Redesigning a minibinder for a ferritin-like protein

The target is a ferritin-like domain-containing protein from Bacillota.

Target sequence: MTDSTRAALEGFSEVWARVRGEGGAAEGSGSELEVLREFIADESCAAAFYEASARRFGRFSSRLRAIACEERRHLRALQAEHFLLTGEICLPPASCPLPCGGLRILRTAWLDERSAAEAYLKAADTASSASLAAVYRCNAADEERHSEILREIILCAL

Starting binder sequence: MSEKEELRSMIYQASAAASYLHSNGRLSEEQQREYNKIKAYVDKVDDDDDVDEDDLDKLLKRIIDFIYWVANS

Computed backbone of the complex, before any changes:
């Protein structure tokens, strides 16, 4: 990234706060932003997990890659909401630890998808904007569908 | 994440701010024409993995400059 572009970004959040409305302080709560950043990290690591799993478990590669694609769409939507709230770029973590082992790692992923759906719905109930709530509810519905896909894969492999 | 992947993520995030201004009726006729060009180019770039870093950087800068322009109007 060029120095000109970097400089423009570094000053942006103050301009954006003025455009969205005057407050002097951030309008979103600190806990909401912490939760949003945690979702961003989790979605990035989920995408990496499903992409790696698609390469490892060739029998289920197409379905696992489709889930990875959807997790990347979740990540993009959450990052957009973060930028709308703050005027700051939010990038995911540089690396994600990936589990070892056989198909049993997909049972953990199945439980994680169910937990994520619940967390998204809870966050949607207290979201500061209708746009953020809608993203959370859409992501929750997708996580529920991912859990059903994983359940089918696990049962098929038994 | 590669530098190109980071630039693409930044473009997507900044374009959400431009889209917000569009959706909220904040654009003049001149600004609407620029937004339409930005939107078309973002969509084209999203479909093409081979866009180089210099072109991605220019697009990101164009979006940020656009939002500054709207903010100062």
């Amino acid at each position: 990234m060029t120095d000109s572009t970097r400089a423009a970004l570094e000053g942006f959040s103050e301009v954006w706060a003025r455009v969205r409305g005057e407050g002097g302080a951030a309008e979103g709560s600190g806990s909401e932003l912490e939760v949003l950043r945690e979702f961003i990290a989790d979605e990035s690591c989920a995408a990496a997990f499903y992409e790696a799993s698609a390469r490892r478990f060739g029998r289920f590669s197409s379905r696992l890659r489709a889930i990875a694609c959807e997790e990347r769409r979740h990540l993009r939507a959450l990052q957009a909401e973060h930028f709308l709230l703050t005027g700051e770029i939010c990038l995911p973590p540089a690396s994600c630890p990936l589990p070892c082992g056989g198909l049993r790692i997909l049972r953990t992923a199945w439980l994680d998808e169910r937990s994520a759906a619940e967390a998204y719905l809870k966050a949607a109930d207290t979201a500061s904007s209708a746009s953020l709530a809608a993203v959370y509810r859409c992501n929750a519905a997708d996580e529920e569908r991912h859990s059903e896909i994983l359940r089918e894969i696990i049962l098929c492999a038994l | 994440m590669s530098e190109k992947e980071e630039l693409r993520s930044m473009i997507y995030q900044a374009s959400a701010a431009a889209s917000y201004l569009h959706s909220n009726g904040r654009l003049s006729e001149e600004q609407q024409r620029e937004y339409n060009k930005i939107k078309a180019y973002v969509d084209k770039v999203d479909d093409d993995d081979d866009v180089d870093e210099d072109d991605l950087d220019k697009l990101l800068k164009r979006i940020i400059d656009f939002i500054y322009w709207v903010a100062n109007s």

The structures and binding effects described here may be plausible, but all are computed predictions and none has been measured.

The first step changes D to S at position 57, in the binder's third helix, and predicted affinity is much lower. Serine still hydrogen bonds to the target's T2 and T5, but loses the aspartate's packing against them. The negative charge may matter too, since it suits the start of a helix, which is where the target presents these threonines.

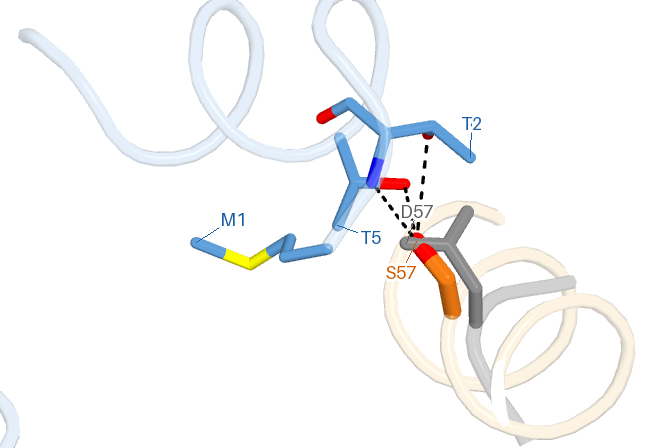
D to S at position 57 beside the target's M1, T2 and T5, with the old side chain gray, the new one orange and target residues blue. In every panel, a dashed line is a polar contact in that particular model; the text follows the consensus of the predictions, so the two can differ.

Next comes A to Q at position 16, in the binder's first helix. Predicted binding is reduced. Both residues rest on the target's A80, so the longer, polar glutamine finds no new partner in a spot that probably suits something small.

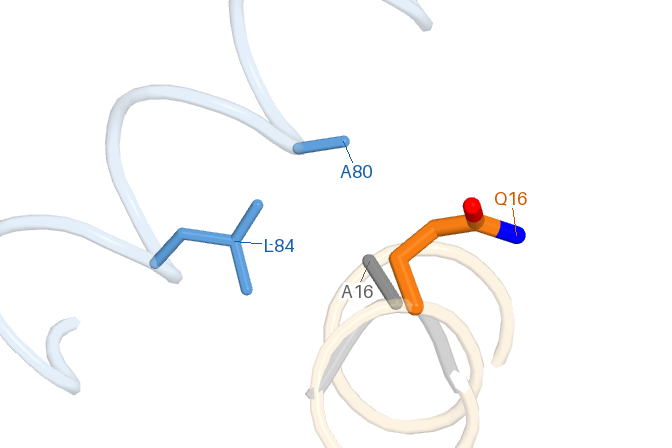
A to Q at position 16, with the target's A80 and L84.

Pairing A to S at position 14 with A to E at position 16 leaves predicted affinity far lower. Serine leans on the target's F83, which alanine only grazed, and glutamate stays against the target's A80. A charge on that nonpolar surface could be costly, though either change may contribute.

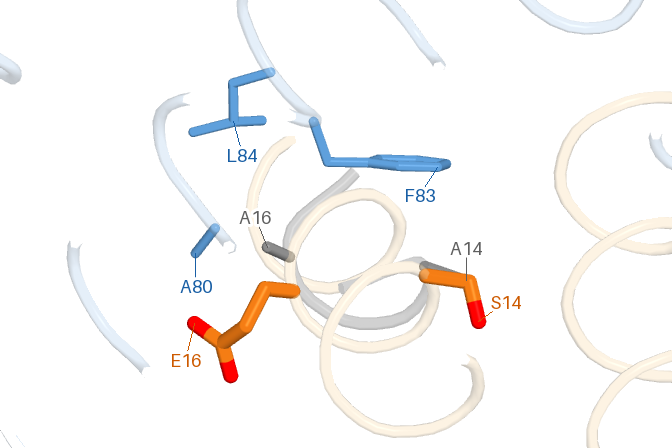
A to S at position 14 and A to E at position 16, with the target's A80, F83 and L84.

With A to E at position 14 and A to P at position 71, predicted binding is sharply reduced. No reliable bound structure emerges. Glutamate would bring charge near the target's F83, and proline could distort the third helix where the binder's A71 backbone hydrogen bonds to the target's R18.

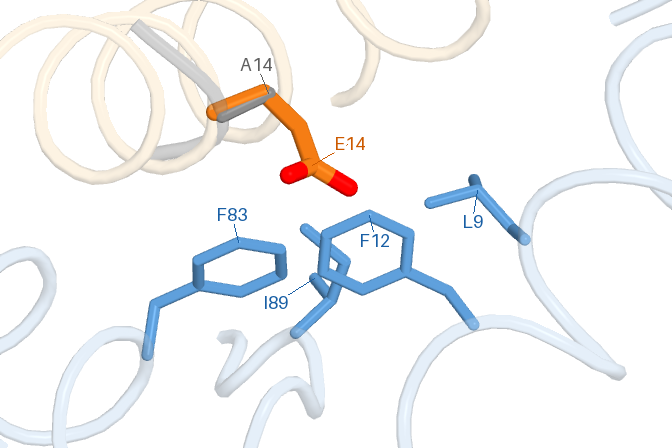
A to E at position 14, overlaid on the earlier design's pose, with the target's L9, F12, F83 and I89.

Changing D to W at position 57 gives much lower predicted affinity. Tryptophan lies against the target's M1, T2 and T5 but makes none of the aspartate's hydrogen bonds, and the binder's L7 loses touch with the target's M1. Bulk seems a poor substitute for polar pairing here.

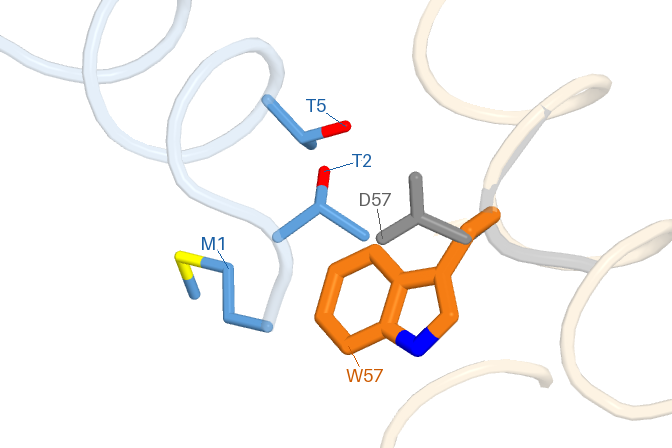
D to W at position 57, with the target's M1, T2 and T5.

The next step is Q to M at position 13, in the first helix, and predicted binding is reduced. Methionine keeps contact with the target's F83 and I89 and reaches F12, but gives up Q79 and the hydrogen bond to the C90 backbone. Glutamine probably fits because it offers both packing and a polar tip.

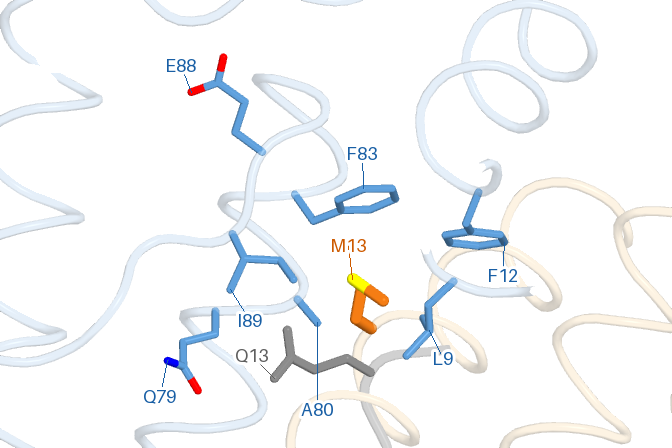
Q to M at position 13, with target residues including F12, Q79, F83 and I89.

Y to N at position 12 comes with L to Q at position 60, and predicted affinity is far lower. Asparagine adds hydrogen bonds to the target's R76, where tyrosine only packed, and glutamine remains on the target's T5. The contacts don't explain the drop, though both changes give up hydrophobic surface.

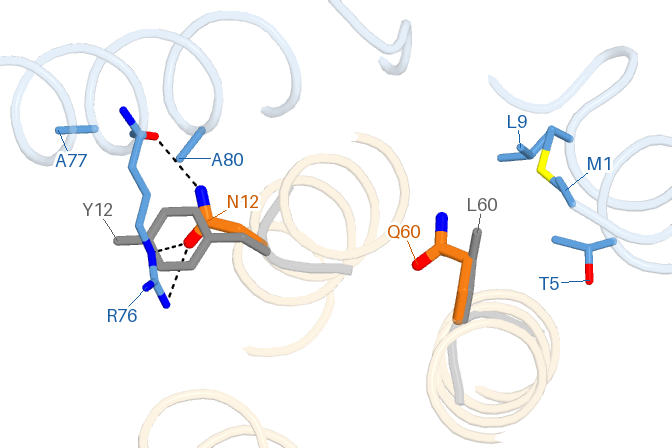
Y to N at position 12 and L to Q at position 60, with target residues including T5 and R76.

After L to Y at position 7 and A to L at position 16, predicted binding is greatly reduced. Tyrosine keeps the contact with the target's M1 and adds a hydrogen bond to its backbone, while leucine sits on the target's A80. Elsewhere, the binder's D46 loses its salt bridge to the target's R76, and the binder's E6 leaves the target's L91. The larger side chains may be nudging the first helix out of place.

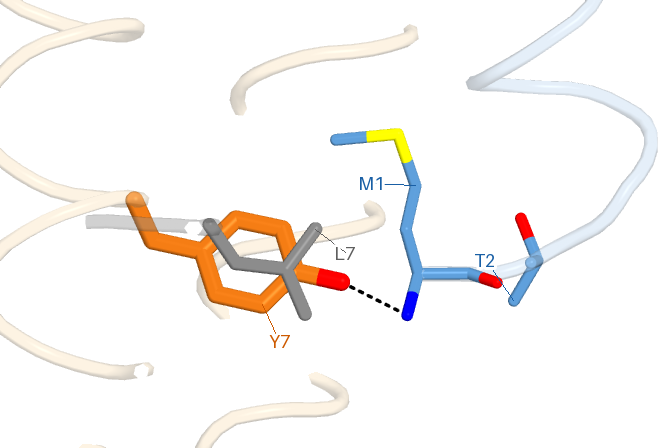
L to Y at position 7, with the target's M1 and T2.

For D to A at position 57, predicted affinity is much lower. Alanine hardly reaches the target's T2 and T5, and the hydrogen bonds vanish. Taken with serine and tryptophan, this suggests the site wants aspartate's particular combination of shape, charge and hydrogen bonding.

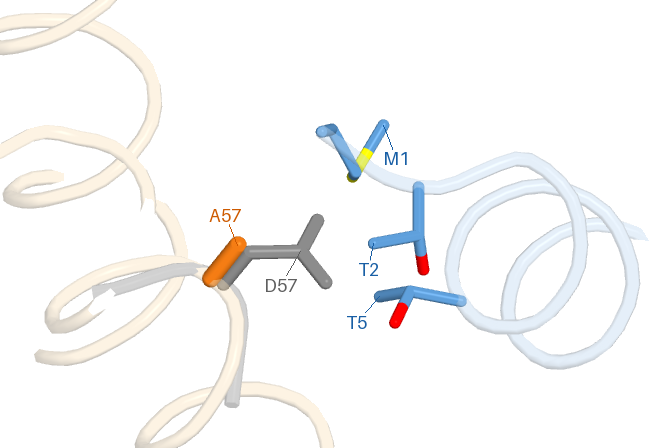
D to A at position 57, with the target's M1, T2 and T5.

Two changes in the third helix follow, I to L at position 64 and Y to R at position 68. Predicted binding is improved, and both are carried forward. Leucine covers the target's A8, L9 and F12, as isoleucine did. Arginine keeps tyrosine's packing on the target's F12 and V15 and its hydrogen bond to the A8 backbone, and adds another to the E10 backbone. That bond could help, as could leucine's greater liking for helices, but the two effects can't be separated.

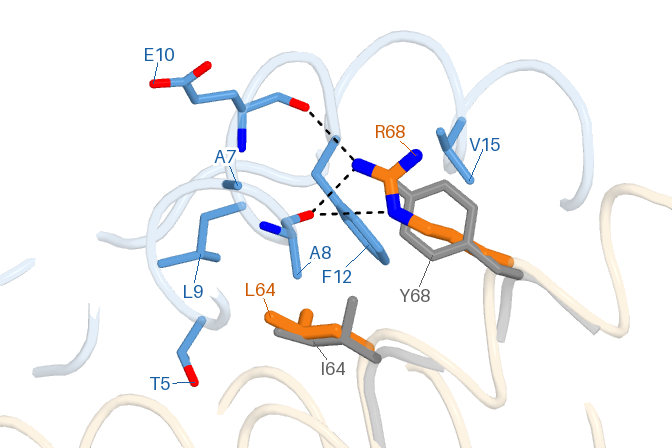
I to L at position 64 and Y to R at position 68, with target residues including A8, L9, E10, F12 and V15.

On this new background, D to A at position 57 is combined with A to F at position 71. Predicted affinity is far lower than for the best design so far. The complex can't be modelled with confidence. Removing the aspartate was already costly alone, and phenylalanine adds bulk where alanine rested on the target's V19.

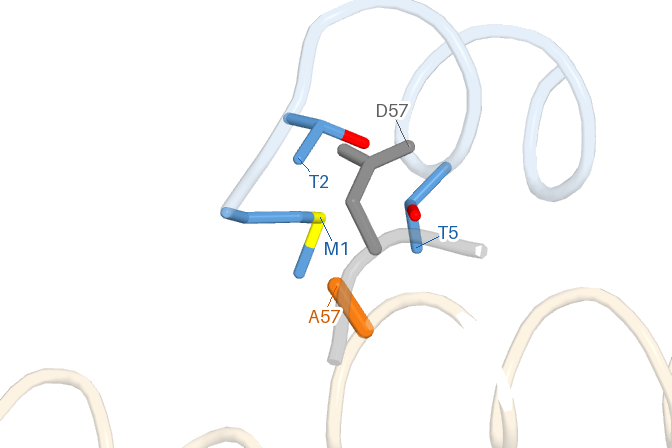
D to A at position 57, with the target's M1, T2 and T5.

L to S at position 60, together with A to F at position 71, leaves predicted binding strongly reduced. Serine all but loses leucine's contact with the target's T5. Phenylalanine spreads over the target's V15, R18 and V19, while the binder's R26 and V70 lose hold of V19 and its R68 leaves V15. The ring may be crowding out its neighbors.

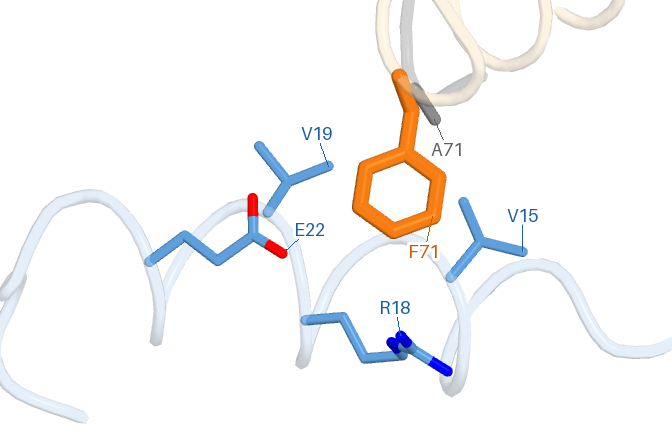
A to F at position 71, with the target's V15, R18, V19 and E22.

Predicted affinity is lower with R to E at position 8 and V to L at position 70. Neither residue at position 8 keeps a stable contact with the target, although reversing the charge could act indirectly. Leucine only brushes the target's V19, where valine packed, and the binder's R26 loses its hydrogen bond to that residue's backbone.

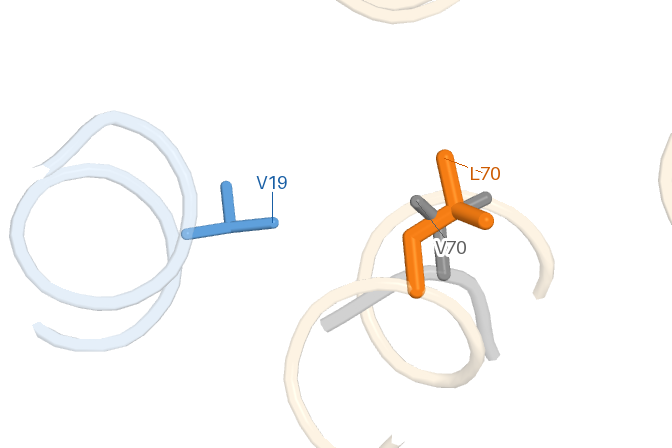
V to L at position 70, with the target's V19.

The next step makes Y to V at position 20 and R to K at position 68, and predicted binding is reduced. In the first helix, tyrosine spanned the target's W16, R20 and L84, but valine reaches only L84. Lysine keeps the hydrogen bond to the target's A8 backbone and misses the one to E10. Either loss could be responsible.

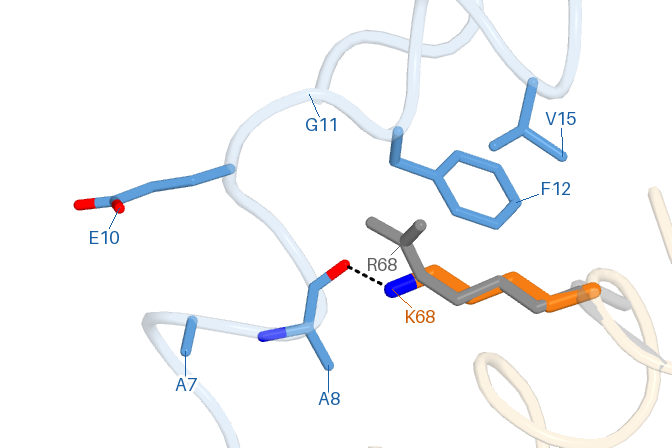
R to K at position 68, with target residues including A8, E10, F12 and V15.

Changing E to P at position 6 and L to K at position 64 makes predicted affinity much lower. The binder has no dependable placement on the target. Proline may disturb the first helix where glutamate touched the target's L91, and lysine would push a charge into the hydrophobic patch of the target's A8, L9 and F12.

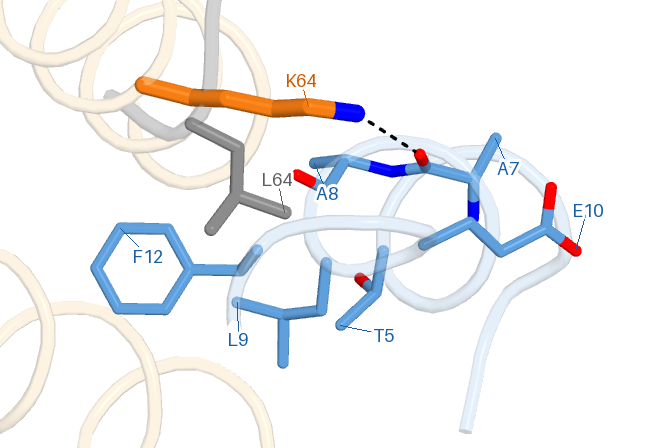
L to K at position 64, with target residues including A8, L9 and F12.

With E to Q at position 53 and K to R at position 61, both in the third helix, predicted binding is essentially unchanged. Position 53 goes from no lasting contact to skimming the target's M1. Arginine stays on the target's S4 and trades packing on T5 for hydrogen bonds to T2 and T5, apparently an even exchange. Neither change is kept.

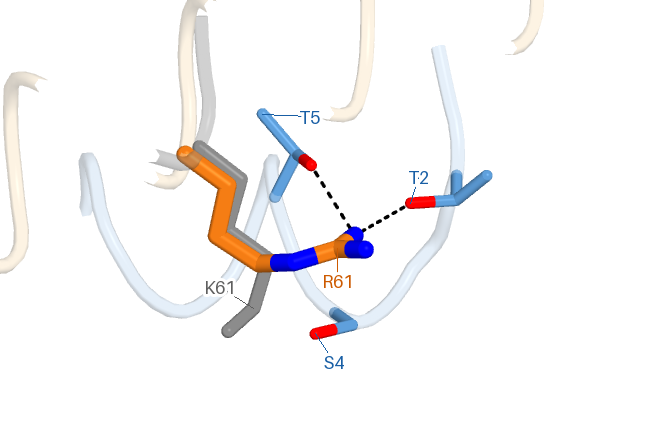
K to R at position 61, with the target's T2, S4 and T5.

A to G at position 17, in the first helix, gives higher predicted affinity and is carried forward. Alanine packed against the target's W16 and F83, which glycine scarcely touches, and the binder's R68 loses its contacts with the target's E10 and F12. These losses don't explain the gain. Perhaps removing the methyl group lets the helix settle more comfortably against the large rings.

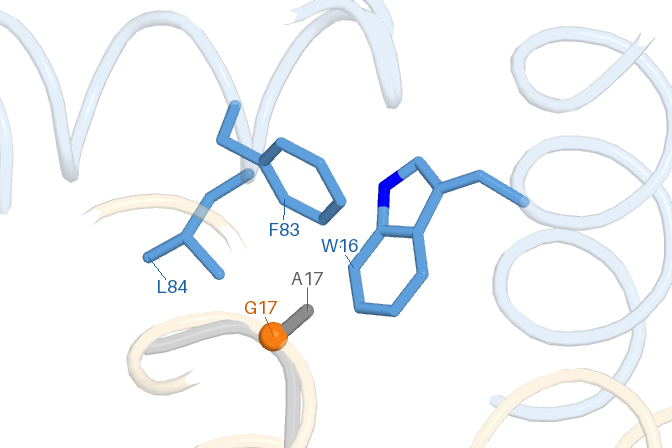
A to G at position 17, with the target's W16, F83 and L84.

R to L at position 26, in a binder loop, is paired with R to Y at position 68. Predicted binding is about the same, so neither is kept. Leucine loses the hydrogen bond to the target's V19 backbone, and tyrosine loses the one to the A8 backbone while staying on V15. Neither bond looks essential here, which cautions against crediting arginine alone for the earlier gain.

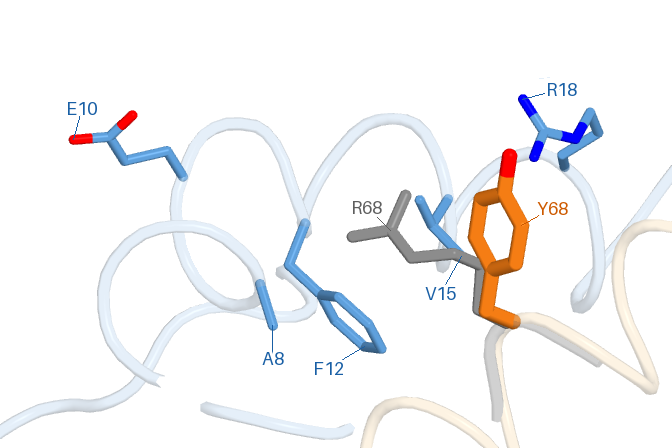
R to Y at position 68, with the target's A8, E10, F12, V15 and R18.

The best design overall carries A to G at position 17, I to L at position 64 and Y to R at position 68. Its predicted affinity is far higher than the starting binder's, and its interface is modelled with confidence.

Final binder sequence: MSEKEELRSMIYQASAGASYLHSNGRLSEEQQREYNKIKAYVDKVDDDDDVDEDDLDKLLKRILDFIRWVANS

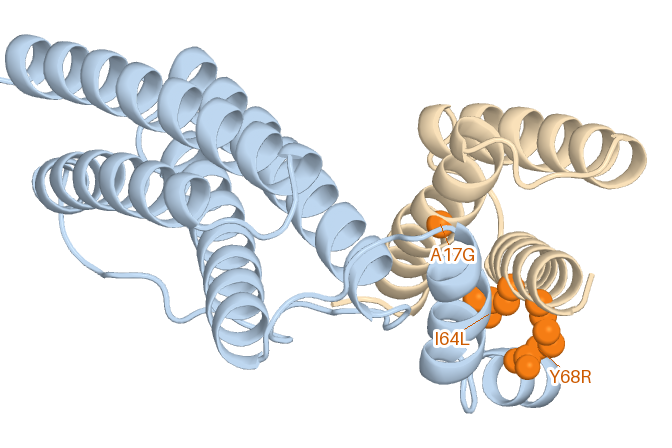
The final complex, with the target pale blue, the binder pale orange and side chains that differ from the start as orange spheres.

For this target, the predictions favor a binder whose first and third helices combine hydrophobic packing with a few specific polar contacts. The clearest preferences are aspartate at position 57, facing the target's T2 and T5, and glutamine at 13, reaching the target's C90 backbone. Small residues suit the first helix, with alanine at 16 against the target's A80 and glycine at 17 beside its W16 and F83.

Paired changes give less certain support for tyrosines at 12 and 20, on the target's R76 and W16, and leucines at 60 and 64, along the target's T5 to F12 stretch. They also point to compact nonpolar residues at 70 and 71 against the target's V19. Position 61 appears to accept lysine or arginine, and 68 arginine or tyrosine. The predictions argue against bulk at 16 or 71, charge on the hydrophobic patches and proline in the binding helices, and extra hydrogen bonds alone are no guarantee of higher predicted affinity.